# A nanobody against a DUF1798 domain-containing protein

Target, a DUF1798 domain-containing protein: MLSKENLDLKTYNEKLLRLNEEAESYYINQVRKEGYEPDFFGVVKPFADRVKETSENWKPLAEAFVLKTKPKHLYPIQITHTFDNLEVVAIKSFYPKTGLKKQIETFKSVAFVLNQLNQLLDEEQDTTHH

Starting nanobody binder, numbered sequentially along the chain: DVQLVESGGGVVQPGGSLRLSCVASGYDSSFPFVGWYRQAPGKEREKVAHIVIGVIIYYADSAKGRFTISRDESKNTVYLQMNSLRPEDTAAYYCRAYSRSTDADYWGQGTLVTVSS

Computed backbone of the complex, before any changes:
């Protein structure tokens, strides 16, 4: 069983994964279409607010987890970079001038760290079960 | 309070240029969203251009290649440079800004642009 803090972290982490996937899907399927017009107040801001709320709850828990468990392949700086990249995802994903390759790399970078964190949380559950 | 004041409107001939200014007052020195909208007589207000977090710019199709949005952080001012103006650009032009500190959007009172020979 994970601690309460680690259960909350896993919940926020999985929500951020879903938000990142939502942004990627919208970017690929809507933003790149001819005639697309960004809707800041109707679409972008509400999405960015959801990402901001979730990521602000996620970051301190993720930092604390990494500092406490000191995993070999996940460092505190990667938590900070992922937090910053989530701001990019939340806004730039809705604007057609963002280069396709760069934006896809950002989605992948965010997903990579969030998936690593899920794996580490699963491993922590296995080692602390008893 | 947050207030937006537009200026720079006027009467020009087709092919002419105007630069609109939107000056924001209040305690929020950077607005995450500032945009220009216009409303021609008998038509709905439409987007022209906007700038997000000071760096991400969008232009409506009607504005691409002719209009340039920019900001001057030191003056808390956003500009719309309008070149190659056409009669169909005749409208009241409005500035809209979102303030993070008040979590609200604001509209200016507008500045009139008339393009006619």
């Amino acid at each position: 069983m994970l601690s309460k803090e680690n259960l909350d972290l896993k919940t926020y982490n999985e929500k951020l994964l879903r938000l990142n996937e939502e942004a990627e899907s919208y970017y690929i399927n809507q933003v790149r279409k001819e005639g697309y017009e960004p809707d800041f107040f109707g679409v972008v801001k509400p999405f960015a607010d959801r990402v901001k709320e979730t990521s602000e709850n996620w970051k301190p828990l993720a930092e604390a987890f990494v500092l406490k468990t000191k995993p070999k392949h996940l460092y505190p700086i990667q938590i900070t970079h992922t937090f910053d990249n989530l701001e990019v995802v939340a806004i730039k994903s809705f604007y057609p001038k963002t280069g396709l390759k760069k934006q896809i790399e950002t989605f992948k970078s965010v997903a990579f760290v969030l998936n690593q964190l899920n794996q580490l949380l699963d491993e922590e559950q296995d080692t602390t079960h008893h | 309070d947050v207030q937006l004041v537009e200026s720079g409107g006027g009467v020009v001939q087709p092919g002419g240029s105007l630069r609109l200014s939107c000056v924001a007052s209040g305690y929020d020195s950077s607005f995450p969203f500032v945009g220009w909208y216009r409303q021609a007589p008998g038509k709905e207000r439409e987007k022209v251009a906007h700038i997000v977090i000071g760096v991400i710019i969008y232009y409506a199709d009607s504005a691409k290649g002719r209009f340039t949005i920019s900001r001057d952080e030191s003056k808390n001012t956003v500009y719309l440079q309008m070149n190659s103006l056409r009669p169909e650009d005749t409208a009241a032009y409005y500035c809209r800004a979102y303030s993070r500190s008040t979590d609200a959007d604001y509209w200016g009172q507008g500045t009139l642009v008339t393009v006619s020979s």

All structures and binding effects described here are computed, not measured.

## Trial 1: D103S

Problem: Does D103S, in the binder's CDR3, enhance binding?

Solution: No, predicted binding is about the same, so the starting design stays. D103 forms a salt bridge with target K45, whereas serine hydrogen-bonds to target D49 and, through backbone, to K45. These bonds may compensate for the lost charge pair.

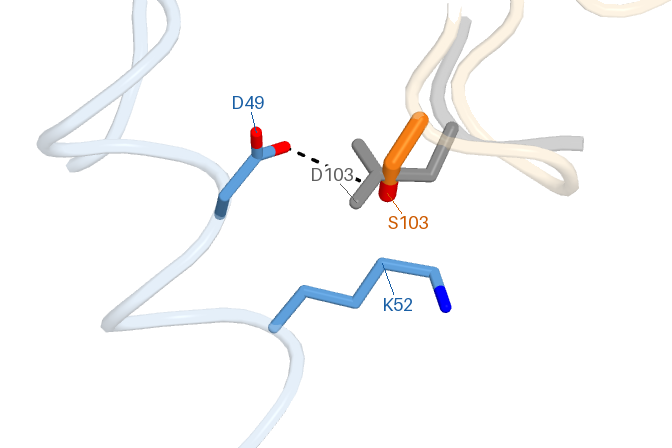
D103S near target D49 and K52, with the old binder laid onto the new pose (old side chain gray, new orange, target residues blue). Dashes in these pictures mark polar contacts in a single prediction; some don't hold up in repeat predictions, and the text doesn't count them.

## Trial 2: S29T, Y58S, D103N

Problem: What do these replacements do to the binder's affinity?

Solution: They lower predicted affinity and are dropped. Beforehand, S29 in CDR1 has no steady contact, Y58 in CDR2 rests against target E37 and P38, and D103 pairs with target K45. The variant cannot be placed reliably on the target, and no single replacement can be blamed.

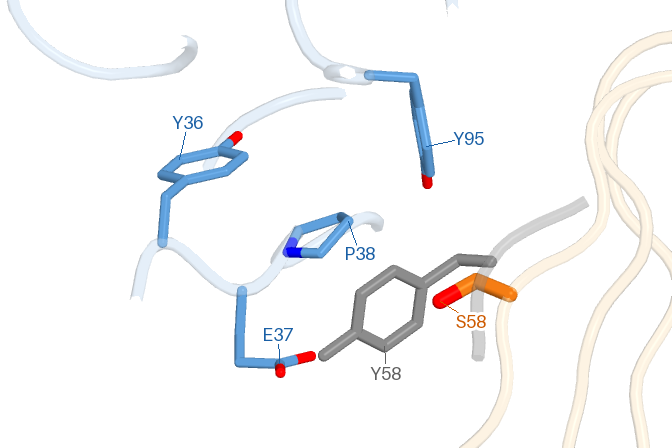
Y58S beside target Y36, E37, P38 and Y95.

## Trial 3: I56P, I57P

Problem: Would these CDR2 prolines strengthen the binder's grip?

Solution: No, the modelled grip weakens, and neither is kept. I56 lies against target K92 and Y95, while I57 only grazes target K97. Neither proline makes steady contact, and binder K47 loses its salt bridge with target E37. Adjacent prolines restrict the backbone and may distort the loop.

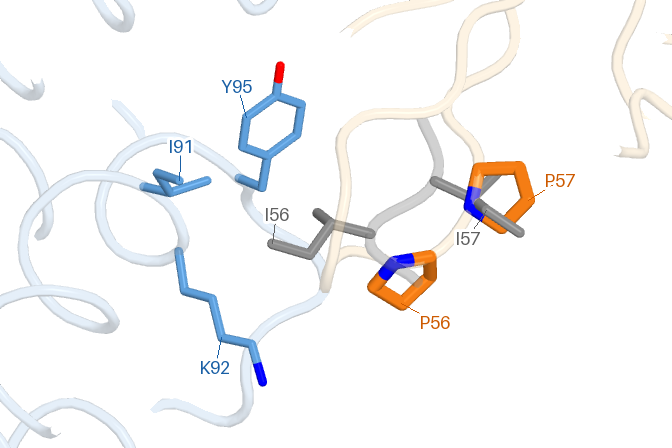
I56P and I57P near target I91, K92 and Y95.

## Trial 4: F33H

Problem: Would F33H, in CDR1, tighten or loosen the grip?

Solution: Loosen it greatly, by prediction, so F33 stays. Its ring nestles against F40 and F41 in a target loop. With histidine, no dependable pose emerges. A smaller, more polar ring probably suits this hydrophobic patch poorly.

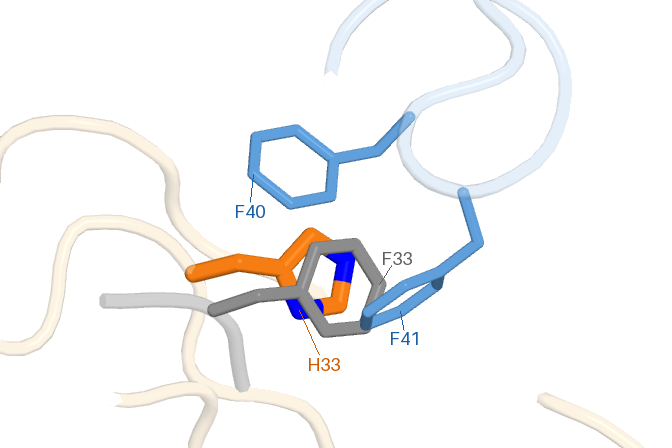
F33H beside target F40 and F41.

## Trial 5: H50I

Problem: How would you describe the impact of H50I, in CDR2, on binding?

Solution: Strongly negative in the prediction, so H50 stays. Histidine both presses against target Y95 and hydrogen-bonds to it. Isoleucine's side chain cannot form that bond, which may be why the variant has no convincing pose.

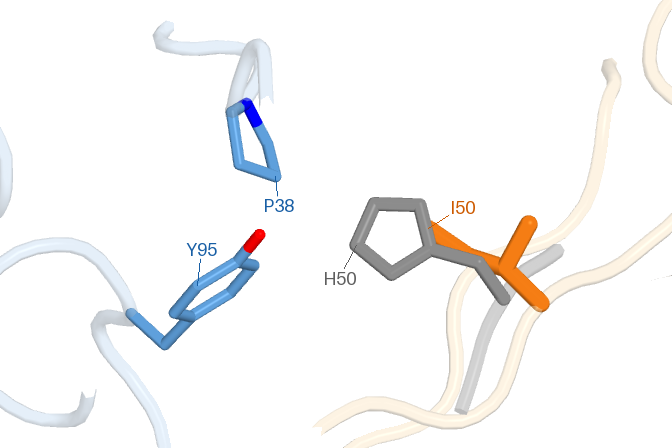
H50I beside target P38 and Y95.

## Trial 6: I56W, R96V, D103W

Problem: Do these CDR2 and CDR3 replacements impair binding?

Solution: Yes, predicted binding is impaired, and they are discarded. W56 keeps isoleucine's contacts with target K92 and Y95 and adds K97 and T98. V96, like arginine, touches target F41. W103 trades the salt bridge to target K45 for packing against A48, K52 and E87. The pose shifts, and binder H50 loses its hydrogen bond to target Y95. The added bulk may disturb more than it contributes.

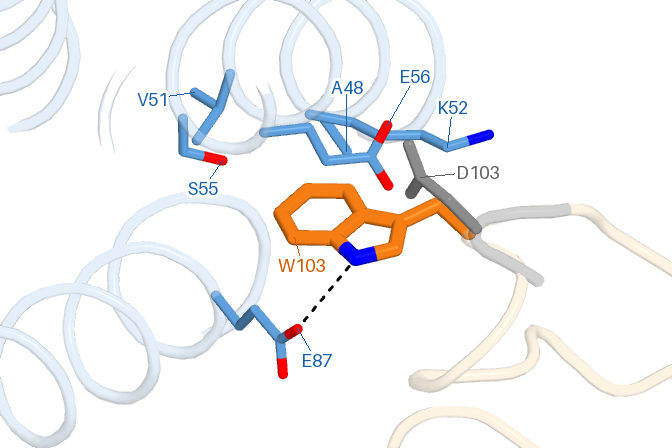
D103W near target A48, K52 and E87, with the old binder laid onto the new pose.

## Trial 7: F33G

Problem: Does the F33G variant enhance binding?

Solution: No, computed binding falls sharply, and F33 again stays. Glycine leaves no side chain to meet target F40 and F41, and the pose becomes uncertain. Together with F33H, this suggests that the patch needs a substantial nonpolar partner.

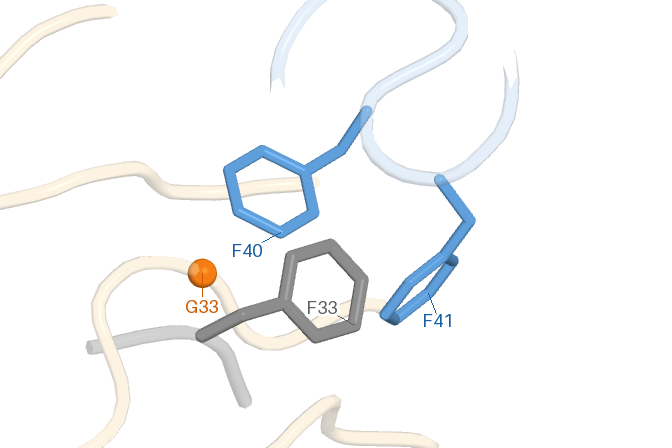
F33G beside target F40 and F41.

## Trial 8: I56P, Y58S

Problem: What does this CDR2 pair do to affinity?

Solution: It lowers predicted affinity greatly and is dropped. The replacements remove side chains that cover target K92 and Y95 (I56) and target E37 and P38 (Y58). No reliable pose remains. Weakening these patches together may be too costly, though their shares cannot be separated.

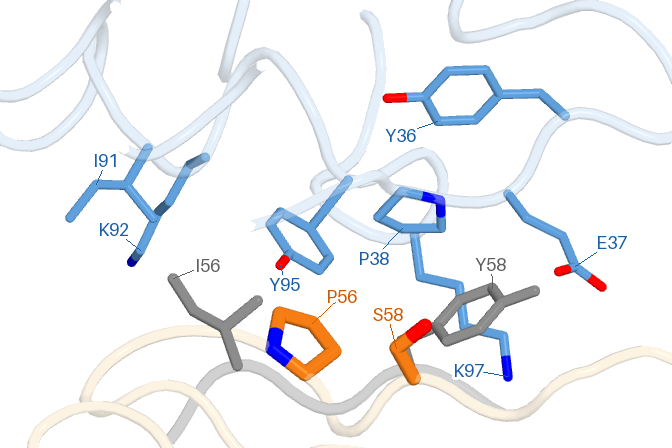
I56P and Y58S near target E37, P38, K92 and Y95.

## Trial 9: I56L

Problem: Would I56L strengthen the binder's grip?

Solution: Yes, it strengthens predicted binding and gives the best design so far. Leucine keeps the CDR2 contacts with target K92 and Y95 and also reaches I91. Binder V52 gains contact with target Y95, and binder Y58 hydrogen-bonds to target E37, although binder K47 loses its bond to the target's P38 backbone. Leucine branches farther from the backbone than isoleucine, which may fit this surface better.

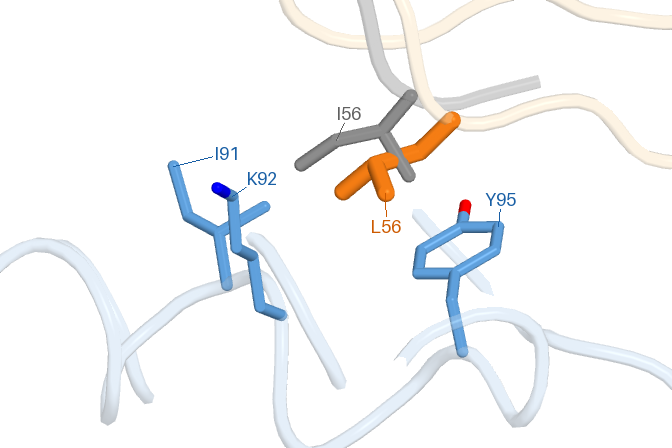
I56L beside target I91, K92 and Y95.

## Trial 10: H50L, Y98F

Problem: Would these replacements tighten or loosen the grip?

Solution: They are predicted to loosen it greatly and are not kept. H50 touches target P38 and Y95, hydrogen-bonding to the latter, while Y98 in CDR3 lies against target F40, F41 and K45. The variant has no trustworthy pose. Given H50I, losing histidine could be explanation enough, so the value of Y98's hydroxyl remains unknown.

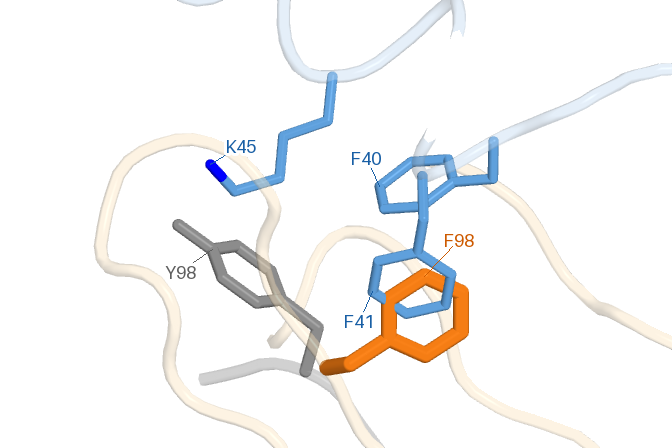
Y98F near target F40, F41 and K45, with the variant laid onto the earlier design's pose.

## Trial 11: P32L, Y58S, S99N

Problem: How would you describe the impact of these replacements on binding?

Solution: Positive in the prediction, and all join I56L in the best design so far. In CDR1, P32 has no steady contact, whereas leucine reaches the hydrophobic target residues F40 and I91. S58 still touches target P38 but gives up tyrosine's contacts with E37. Position 99 in CDR3 makes no steady contact either way. Binder K47 regains its bond to the target's P38 backbone, and binder R100 gains one to the target's A48 backbone.

L32's packing is a plausible cause, but it is not tested alone. Y58S, present earlier in poorer variants, is evidently tolerable in this combination.

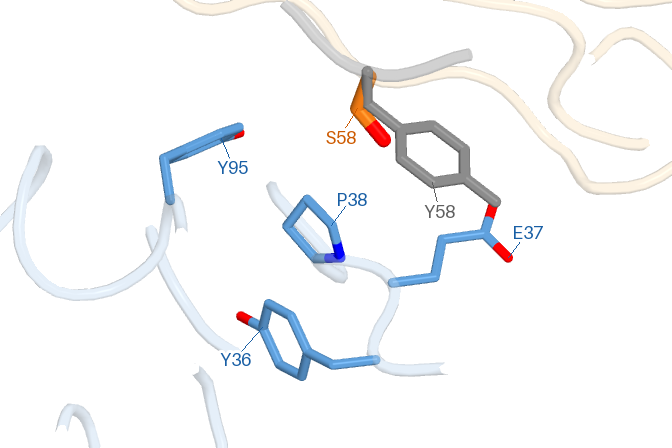
Y58S beside target Y36, E37, P38 and Y95.

## Trial 12: L56R, R96F

Problem: Do these replacements impair binding?

Solution: Yes, predicted binding suffers severely, and both are dropped. Beforehand, L56 lies against target K92 and Y95, and R96 against target F41. Afterward, the binder's placement is uncertain. Arginine might be repelled by target K92, or phenylalanine might fit poorly at binder position 96; this trial cannot distinguish them.

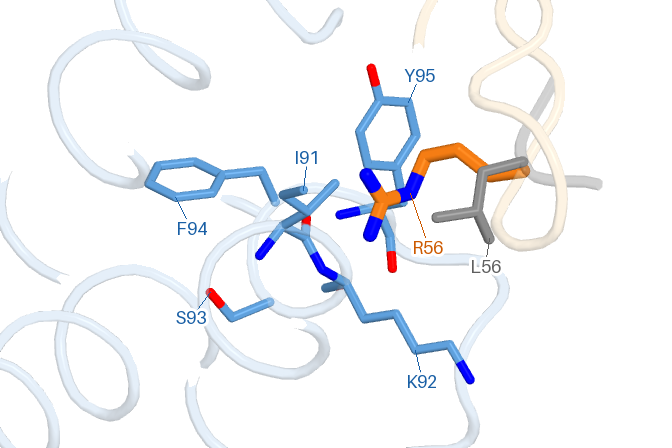
L56R near target I91, K92 and Y95, with the variant laid onto the earlier design's pose.

## Trial 13: F33V, H50M

Problem: Does this variant enhance binding?

Solution: No, it reduces computed binding and is set aside. V33 keeps phenylalanine's contacts with target F40 and F41, but M50 meets F41 instead of bonding to target Y95. The pose shifts, and binder K47 loses its links to target E37 and P38. These nonpolar substitutes preserve some packing, but apparently not the original alignment.

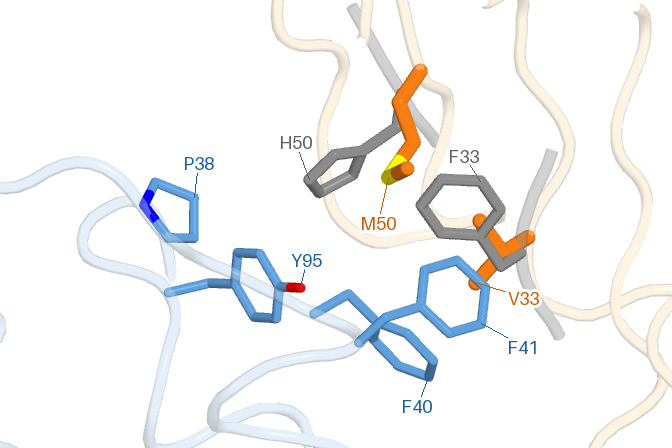
F33V and H50M near target P38, F40, F41 and Y95.

## Trial 14: S29T, I57P

Problem: What do these replacements do to affinity?

Solution: They raise predicted affinity, and both enter the best design so far. Neither position contacts the target steadily, before or after. However, binder V55 takes over from L56 against target K92 and Y95, and binder I53 leaves target I91. Proline may reshape CDR2 favorably, but the contacts do not clearly explain the gain, and neither replacement is isolated.

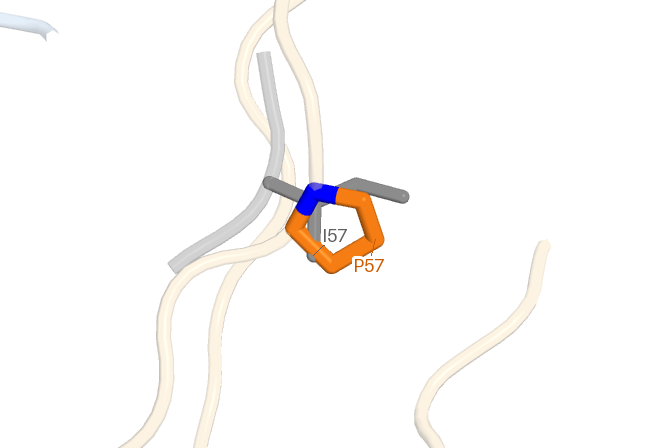
I57P, with no target residue close enough to be drawn.

## Trial 15: R100W

Problem: Would R100W, in CDR3, strengthen the grip?

Solution: No, it greatly weakens the modelled grip, so R100 stays. Arginine forms salt bridges with target D49 and E87 and hydrogen-bonds to the target's A48 backbone, despite the positive K52 nearby. Tryptophan lies against target A48, K52, E87 and I91 and hydrogen-bonds to D49 and K52, but carries no charge. Broader packing apparently cannot replace the salt bridges.

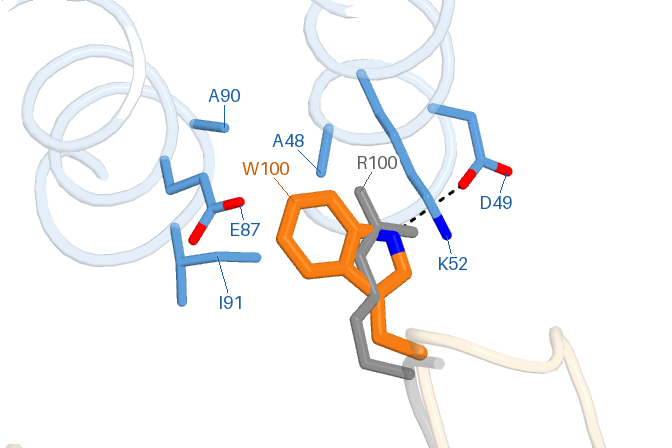
R100W near target A48, D49, K52, E87 and I91.

## The final design and what this target wants

The best design overall comes from trial 14. It carries S29T, P32L, I56L, I57P, Y58S and S99N, and is predicted to bind far better than the start, with a confidently modelled interface.

Final sequence: DVQLVESGGGVVQPGGSLRLSCVASGYDTSFLFVGWYRQAPGKEREKVAHIVIGVLPSYADSAKGRFTISRDESKNTVYLQMNSLRPEDTAAYYCRAYNRSTDADYWGQGTLVTVSS

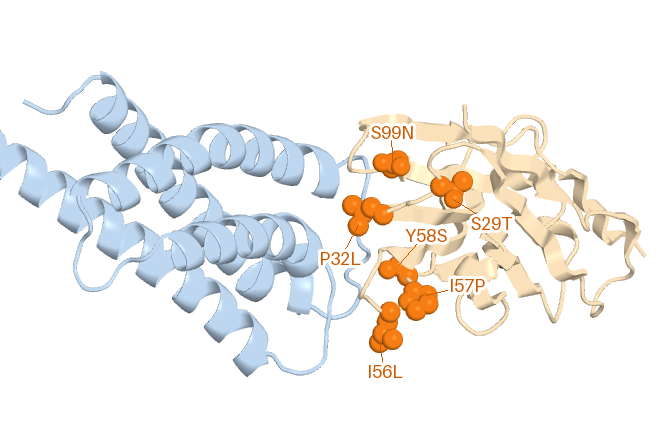
The final complex, with the target pale blue, the binder pale orange and side chains that differ from the start as orange spheres.

The predictions favor hydrophobic packing around target F40 and F41, with phenylalanine at binder position 33, supported by L32, R96 and Y98. At target Y95, they favor a hydrogen-bonding histidine at binder position 50, accompanied by aliphatic CDR2 side chains, here V52 and V55.

They also favor a positive side chain at binder position 100, facing target D49 and E87. Binder K47 pairs with target E37 and D103 with target K45, although serine does about as well at 103 in the starting design.

The predictions argue against shrinking the binder's F33 or making it polar, giving H50 a nonpolar replacement, or trading R100's charge for bulk. Proline, tryptophan and arginine at binder position 56 appear only in poorer combinations, so they warrant caution without being individually ruled out.